Target, a putative Se/S carrier protein-like domain-containing protein from Clostridium (possibly a single domain of it): MISVQYYIVTFINTHEAIKAESEAKKVDMKFNVIPTPTQISKSCGISLKVDEENMPKIYELIEADKIVYKNIYYKNENNEIEVIK

Starting binder, a 125-residue nanobody (VHH): EVQLVESGGGLVEAGGSLRLSCVASGLKPDILGLAWFRQVPGQEREFVSHIGRYRGSTYYADSVKGRFTISRDNAKNAMYLQMNELKPDDTAVYYCAASSSLSRGEVSPSEIDFWGQGTQVTVSS

This is the structural model for those sequences.
Amino acid sequence: MISVQYYIVTFINTHEAIKAESEAKKVDMKFNVIPTPTQISKSCGISLKVDEENMPKIYELIEADKIVYKNIYYKNENNEIEVIK
Amino acid sequence: EVQLVESGGGLVEAGGSLRLSCVASGLKPDILGLAWFRQVPGQEREFVSHIGRYRGSTYYADSVKGRFTISRDNAKNAMYLQMNELKPDDTAVYYCAASSSLSRGEVSPSEIDFWGQGTQVTVSS
């Protein structure tokens, strides 16, 4: 299983994070709510963990103005975090 | 490797129509928009139209509204520009473009991450 590789969607505040969780549930996409990794600063402490195959649904929600995110990161198998957006 | 390949350009009389196609390959999921730009020699690339990758939101430059229609076919990884009521002022090289940025309106050339090679459209009077 390569579950250690995933995307992290962060938010400016808890309101936007809760809204994003709600919108993700409405479209029945797979995701997890996680504590924002300590390597990521100046973000709300709650983030969405999303695998690669579900990222198109995140981008669709962003385009529809249903999710307002701060940043999107990719965490690789070596636990290194790269800023995507 | 990202590749954008335009086709459909040519010579057409004023009032005529052309349909441009752009086939995209290698686009990563974080490419959020596809666009058409055009360029007359000696001028900067001018925004024509833009379509959102995931929901198909469309935007047009004022100079082409009502005459041009942008569309996409996700199954073919293709974008199209239907150009009707063509005018000599529409003569230009047309470029397919892809951006990782999401804009709610006109797209600047500086927001473009990938460009196609261009296809010539010539409108004779």

The site on the target is mostly helical. It combines the nonpolar surfaces of Met55, Pro56, Tyr59, Ile62 and Ala64 with the acidic Glu52, Glu60 and Glu63. Strand residues Tyr7, Ile84 and Lys85 and loop residue Tyr69 complete it.

In the starting design, CDR1 lies against target Tyr59 and Lys85, CDR2 follows the helix from Pro56 to Ala64, and CDR3 reaches Ile62, Glu63, Asp65 and Lys85. Numbering is sequential along each chain and follows no antibody scheme. All structures and effects on binding here are a prediction model's presumably reasonable guesses, and none has been measured.

## Round 1: S57D

S57D, in CDR2, is predicted to weaken binding relative to the start. Binder Ser57 has a backbone hydrogen bond with target Glu63, and with aspartate there the model cannot place the nanobody reliably. A likely reason is repulsion between the new carboxylate and the acidic helix. The starting sequence remains the working design, meaning the best so far and the basis for the next change.

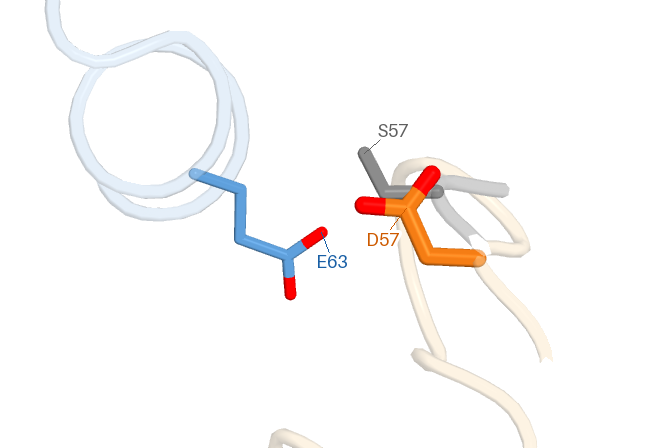
S57D beside target Glu63, with the old side chain in gray, the new one in orange and the target in blue. Dashes in these pictures mark polar contacts in a single prediction; some don't hold up in repeat predictions, and the text doesn't count them.

## Round 2: G52H

G52H, also in CDR2, is expected to hurt. Binder Gly52 only grazes target Glu63, and the histidine variant has no dependable binding mode from which to read contacts. A bulky ring held close to the backbone may fit poorly in this space. Glycine stays.

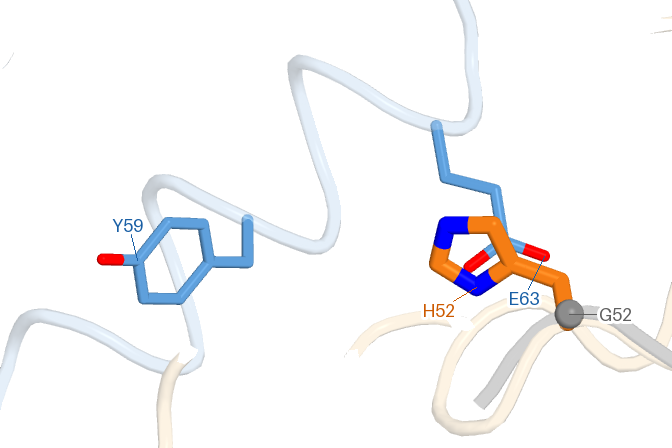
G52H laid onto the earlier design's pose, with target Tyr59 and Glu63.

## Round 3: S100A

The CDR3 change S100A is predicted to be harmless, though it brings no gain. Binder residue 100 makes a backbone hydrogen bond with target Lys85 as either serine or alanine, which suggests that the serine hydroxyl contributes little. The working design keeps Ser100.

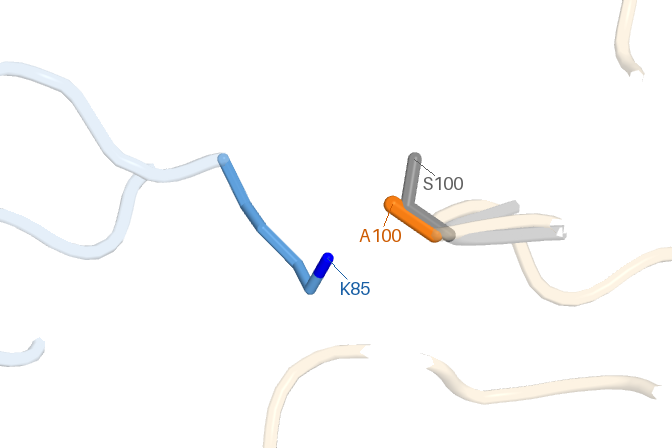
S100A next to target Lys85.

## Round 4: R55F

With R55F in CDR2, the modelled interface deteriorates. Binder Arg55 rests against target Glu60, Glu63 and Ala64, forming a salt bridge with Glu60 and a backbone hydrogen bond with Glu63. Phenylalanine leaves the nanobody's placement uncertain. It removes the charge and offers no polar group in return, which may suit this acidic surface poorly. The change is dropped.

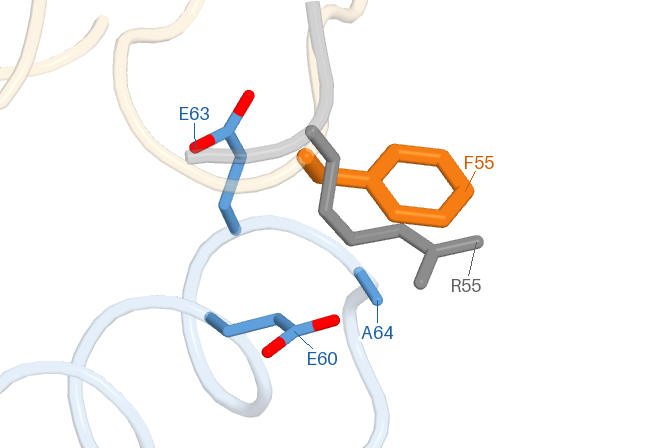
R55F with target Glu60, Glu63 and Ala64.

## Round 5: Y54T

Y54T, one position earlier in CDR2, is predicted to diminish binding. Binder Tyr54 lies across target Pro56, Tyr59 and Glu60 and has a backbone hydrogen bond with Glu63. The threonine variant yields no trustworthy complex. Its short, branched side chain probably cannot cover the turn of helix that the ring spans, and Tyr54 is retained.

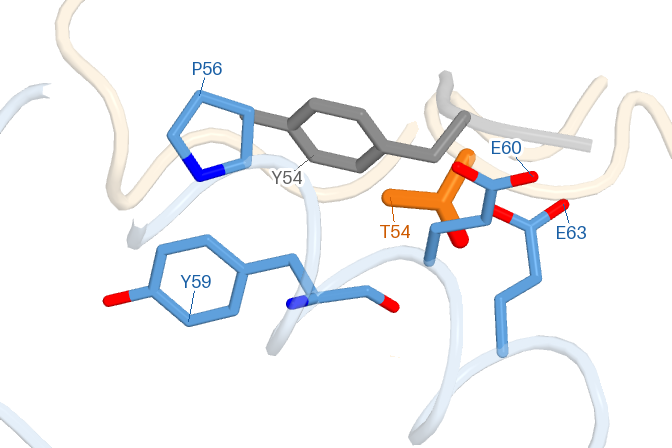
Y54T superimposed on the earlier design's pose, with target Pro56, Tyr59, Glu60 and Glu63.

## Round 6: Y54E

Y54E is predicted to be harmful. Again the model finds no convincing arrangement of the two proteins. Glutamate gives up the ring that covers target Pro56, Tyr59 and Glu60, and it would put a negative charge near Glu60. Since neutral threonine also fares worse, loss of aromatic packing is the simplest shared explanation. The working design is unchanged.

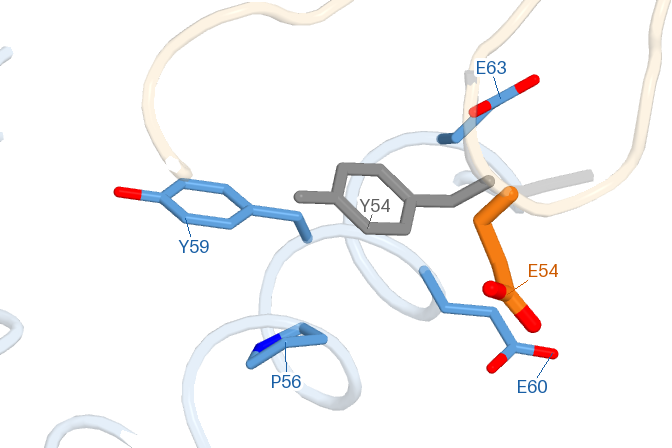
Y54E laid onto the earlier design's pose, with target Pro56, Tyr59, Glu60 and Glu63.

## Round 7: R55Y

R55Y is predicted to strengthen binding. Binder Tyr55 keeps arginine's packing against target Glu60, Glu63 and Ala64, along with the backbone hydrogen bond to Glu63. The salt bridge with Glu60 goes, and elsewhere binder Asp30 loses contact with target Tyr59.

The salt bridge thus appears dispensable. Comparison with phenylalanine points to the hydroxyl, which may let a ring sit more comfortably among acidic side chains and water. No new contact accounts for the gain, however. R55Y enters the working design.

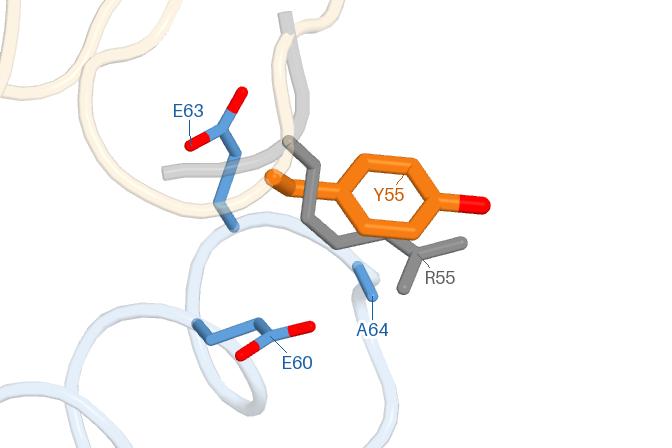
R55Y with target Glu60, Glu63 and Ala64.

## Round 8: S100G

S100G leaves predicted binding about the same. The backbone hydrogen bond with target Lys85 survives even with no side chain at binder position 100. Serine, alanine and glycine behave alike, so the main chain seems to do the work here. Ser100 stays.

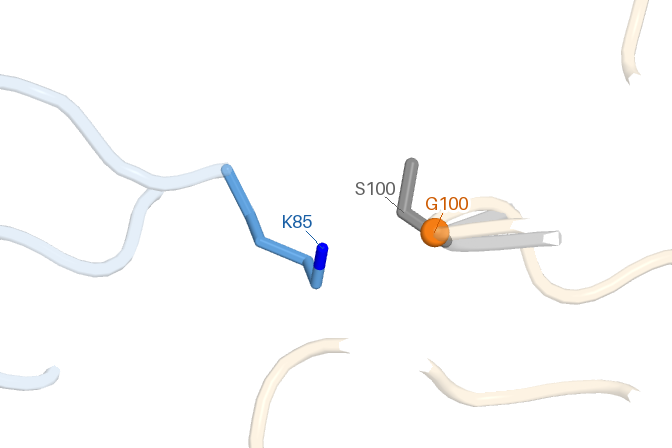
S100G next to target Lys85.

## Round 9: G52R

G52R is predicted to boost binding greatly. Where binder Gly52 scarcely reaches target Glu63, arginine forms a salt bridge with it. Other contacts shift too. In CDR1, binder Pro29 now meets target Glu52 and Met55. Binder Tyr55 comes away from target Glu60, and both Tyr55 and its neighbour Gly56 lose their backbone hydrogen bonds with Glu63.

The charge pair and the added CDR1 packing apparently outweigh those losses. Unlike histidine, arginine is reliably charged and has a long, flexible side chain, which may explain why the two fare so differently. G52R is carried forward alongside R55Y.

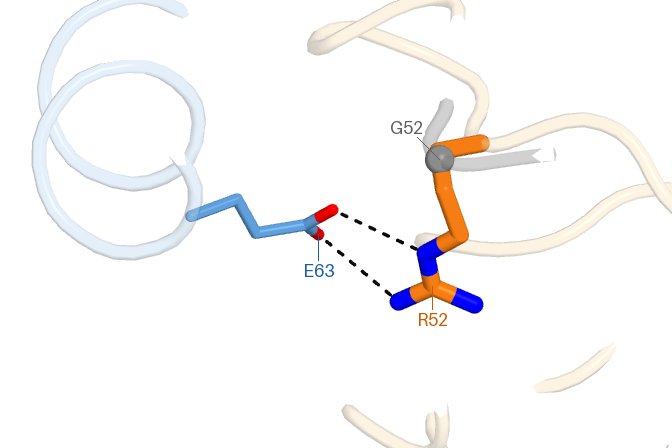
G52R with target Glu63.

## Round 10: Y55M

The modelled interface deteriorates sharply with Y55M. Binder Tyr55 sits against target Glu63 and Ala64, whereas methionine touches Glu60 and Glu63 and leaves Ala64. In CDR3, binder Leu102 also loses its contact with Glu63. A flexible chain may support this arrangement less well than a flat ring does. The working design keeps Tyr55.

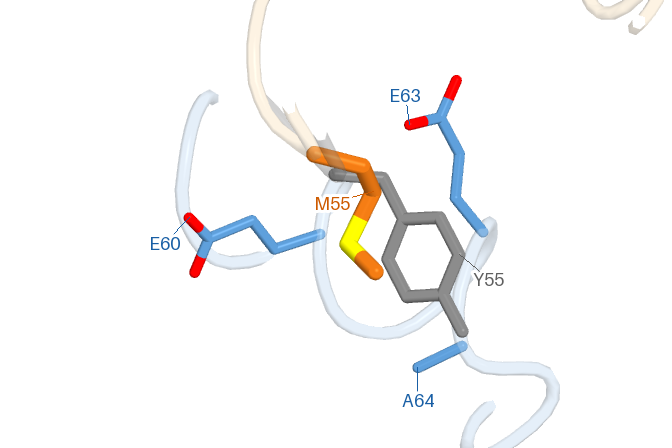
Y55M with target Glu60, Glu63 and Ala64.

## Round 11: D30E

D30E, in CDR1, is expected to help. At this stage binder Asp30 packs only against target Ile84, while glutamate reaches both Ile84 and Tyr59. The charge is the same, so the benefit plausibly comes from the extra methylene, which lets the side chain span strand and helix. D30E joins the working design.

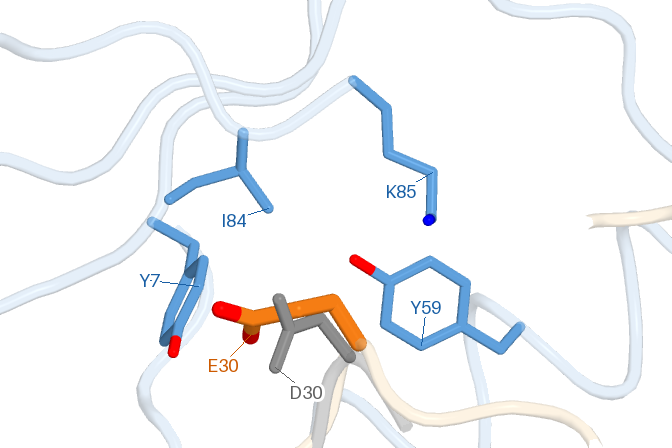
D30E among target Tyr7, Tyr59, Ile84 and Lys85.

## Round 12: L102F

With L102F in CDR3, the modelled interface improves. Binder Leu102 touches just target Glu63 in the working design. Phenylalanine keeps that contact and adds Tyr59, Ile62, Tyr69 and Lys85, although binder Leu32 loses its contact with Lys85.

The broader ring seems to fill a hollow that leucine leaves partly empty. The target's tyrosines, its isoleucine and the nonpolar stem of its lysine are all suitable neighbours for an aromatic side chain. The change is kept.

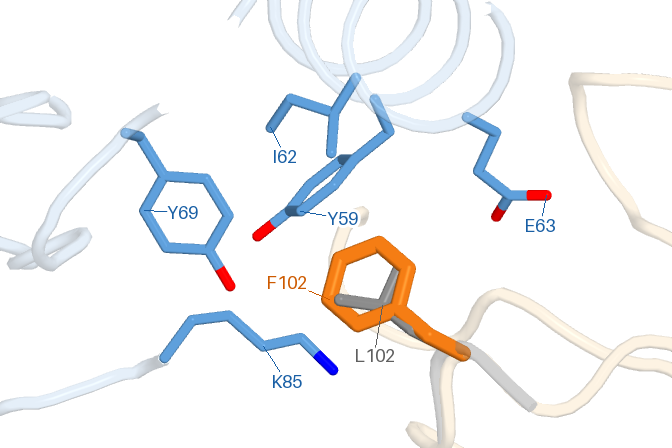
L102F among target Tyr59, Ile62, Glu63, Tyr69 and Lys85.

## Round 13: E30M

E30M is predicted to weaken binding substantially. In the working design as now modelled, binder Glu30 hydrogen-bonds to target Tyr7, lies against Tyr59 and Ile84, and has a backbone hydrogen bond with Lys85. Methionine retains only the Ile84 contact. A salt bridge appears between binder Arg104 and target Asp65 but does not make up the difference.

Methionine has comparable reach but no carboxylate to accept a strong hydrogen bond, so length alone is apparently not enough. Glu30 stays.

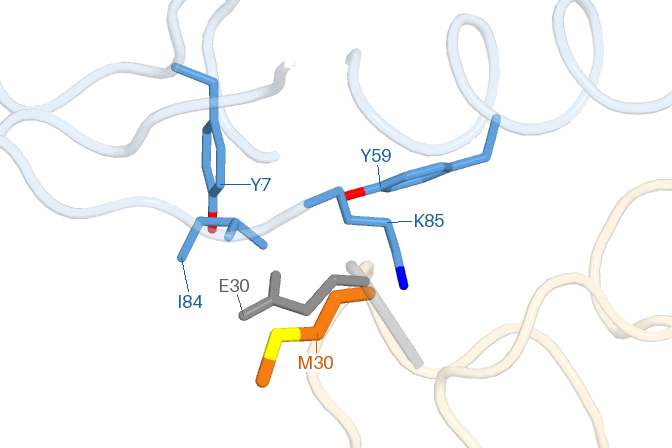
E30M among target Tyr7, Tyr59, Ile84 and Lys85.

## Round 14: Y55R

Y55R, which restores the starting residue, is expected to hurt a great deal. Tyrosine's packing against target Glu63 and Ala64 gives way to a hydrogen bond with the Glu63 backbone, and the original salt bridge with Glu60 does not return. Binder Phe102 loses target Tyr59, Ile62 and Glu63, while binder Pro29 and Leu32 gain contacts with Tyr59 and Lys85, respectively.

The same arginine therefore makes different contacts once its surroundings have changed. As in round 10, a change at binder position 55 disturbs position 102, suggesting that CDR2 affects how CDR3 sits. Tyr55 is retained.

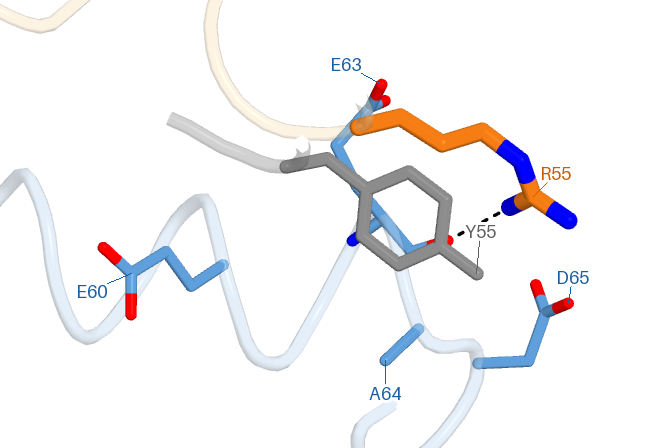
Y55R with target Glu60, Glu63, Ala64 and Asp65.

## Round 15: Y55W

Y55W is predicted to be very harmful. Tryptophan keeps tyrosine's contacts with target Glu63 and Ala64 and adds Glu60, so the contacts do not explain the result. The larger ring may fit awkwardly, or the missing hydroxyl may matter, as the phenylalanine variant also suggests. The change is discarded.

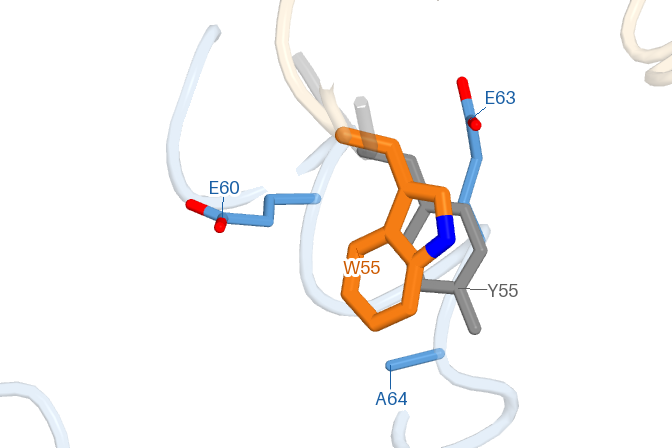
Y55W with target Glu60, Glu63 and Ala64.

## Round 16: E30V

E30V is predicted to diminish binding severely. Binder Glu30 links target Tyr7, Tyr59, Ile84 and Lys85, and with valine the model no longer settles on a reliable complex. Being short and nonpolar, valine probably combines the limited reach of aspartate with the poor hydrogen bonding of methionine. The working design keeps Glu30.

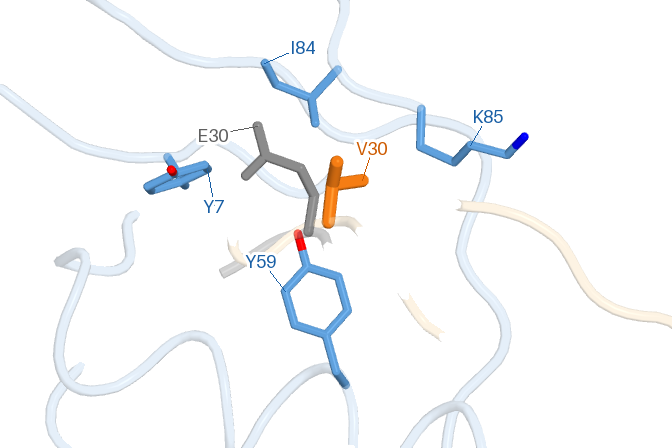
E30V among target Tyr7, Tyr59, Ile84 and Lys85.

## Final design

The best design overall is the one from round 12, carrying D30E, G52R, R55Y and L102F. It is predicted to bind far better than the start, and its interface is modelled with confidence.

Final sequence: EVQLVESGGGLVEAGGSLRLSCVASGLKPEILGLAWFRQVPGQEREFVSHIRRYYGSTYYADSVKGRFTISRDNAKNAMYLQMNELKPDDTAVYYCAASSSFSRGEVSPSEIDFWGQGTQVTVSS

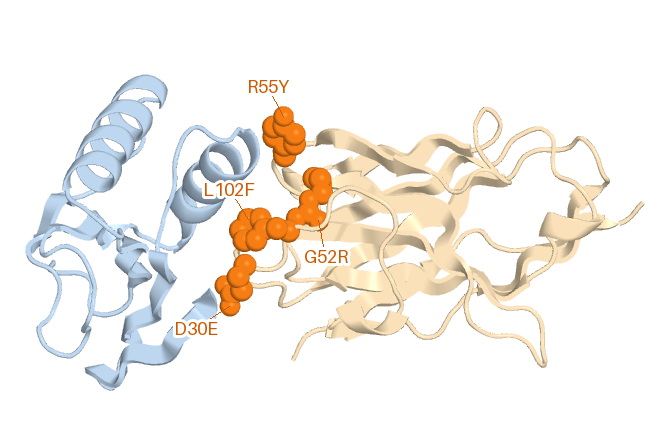
The whole final complex, with the target in pale blue, the binder in pale orange and the side chains changed by D30E, G52R, R55Y and L102F as orange spheres.

## What the target wants

The predictions favor a binder that surrounds target Tyr59 and Glu63 with aromatic packing and a few well-placed polar groups. In CDR2, that means arginine at position 52 to pair with target Glu63, tyrosine at 54 to cover Pro56, Tyr59 and Glu60, and tyrosine at 55 to rest on Glu63 and Ala64.

In CDR1, they favor glutamate at position 30, which has the length to meet target Tyr59 and Ile84 and a carboxylate suited to bonding with Tyr7. In CDR3, they favor phenylalanine at 102, set among target Tyr59, Ile62, Glu63, Tyr69 and Lys85. Binder position 100 appears to act through its backbone and accepts serine, alanine or glycine. Binder Pro29, Leu32 and Arg104 also contact the target, but their preferences are untested.

On the binder, the predictions argue against acidic residues at 54 or 57, where they face the acidic helix, and against threonine at 54, histidine at 52, and methionine or valine at 30. Position 55 is especially selective: phenylalanine, tryptophan, methionine and arginine are all expected to bind less well than tyrosine, so neither an aromatic ring nor a complementary charge seems sufficient there.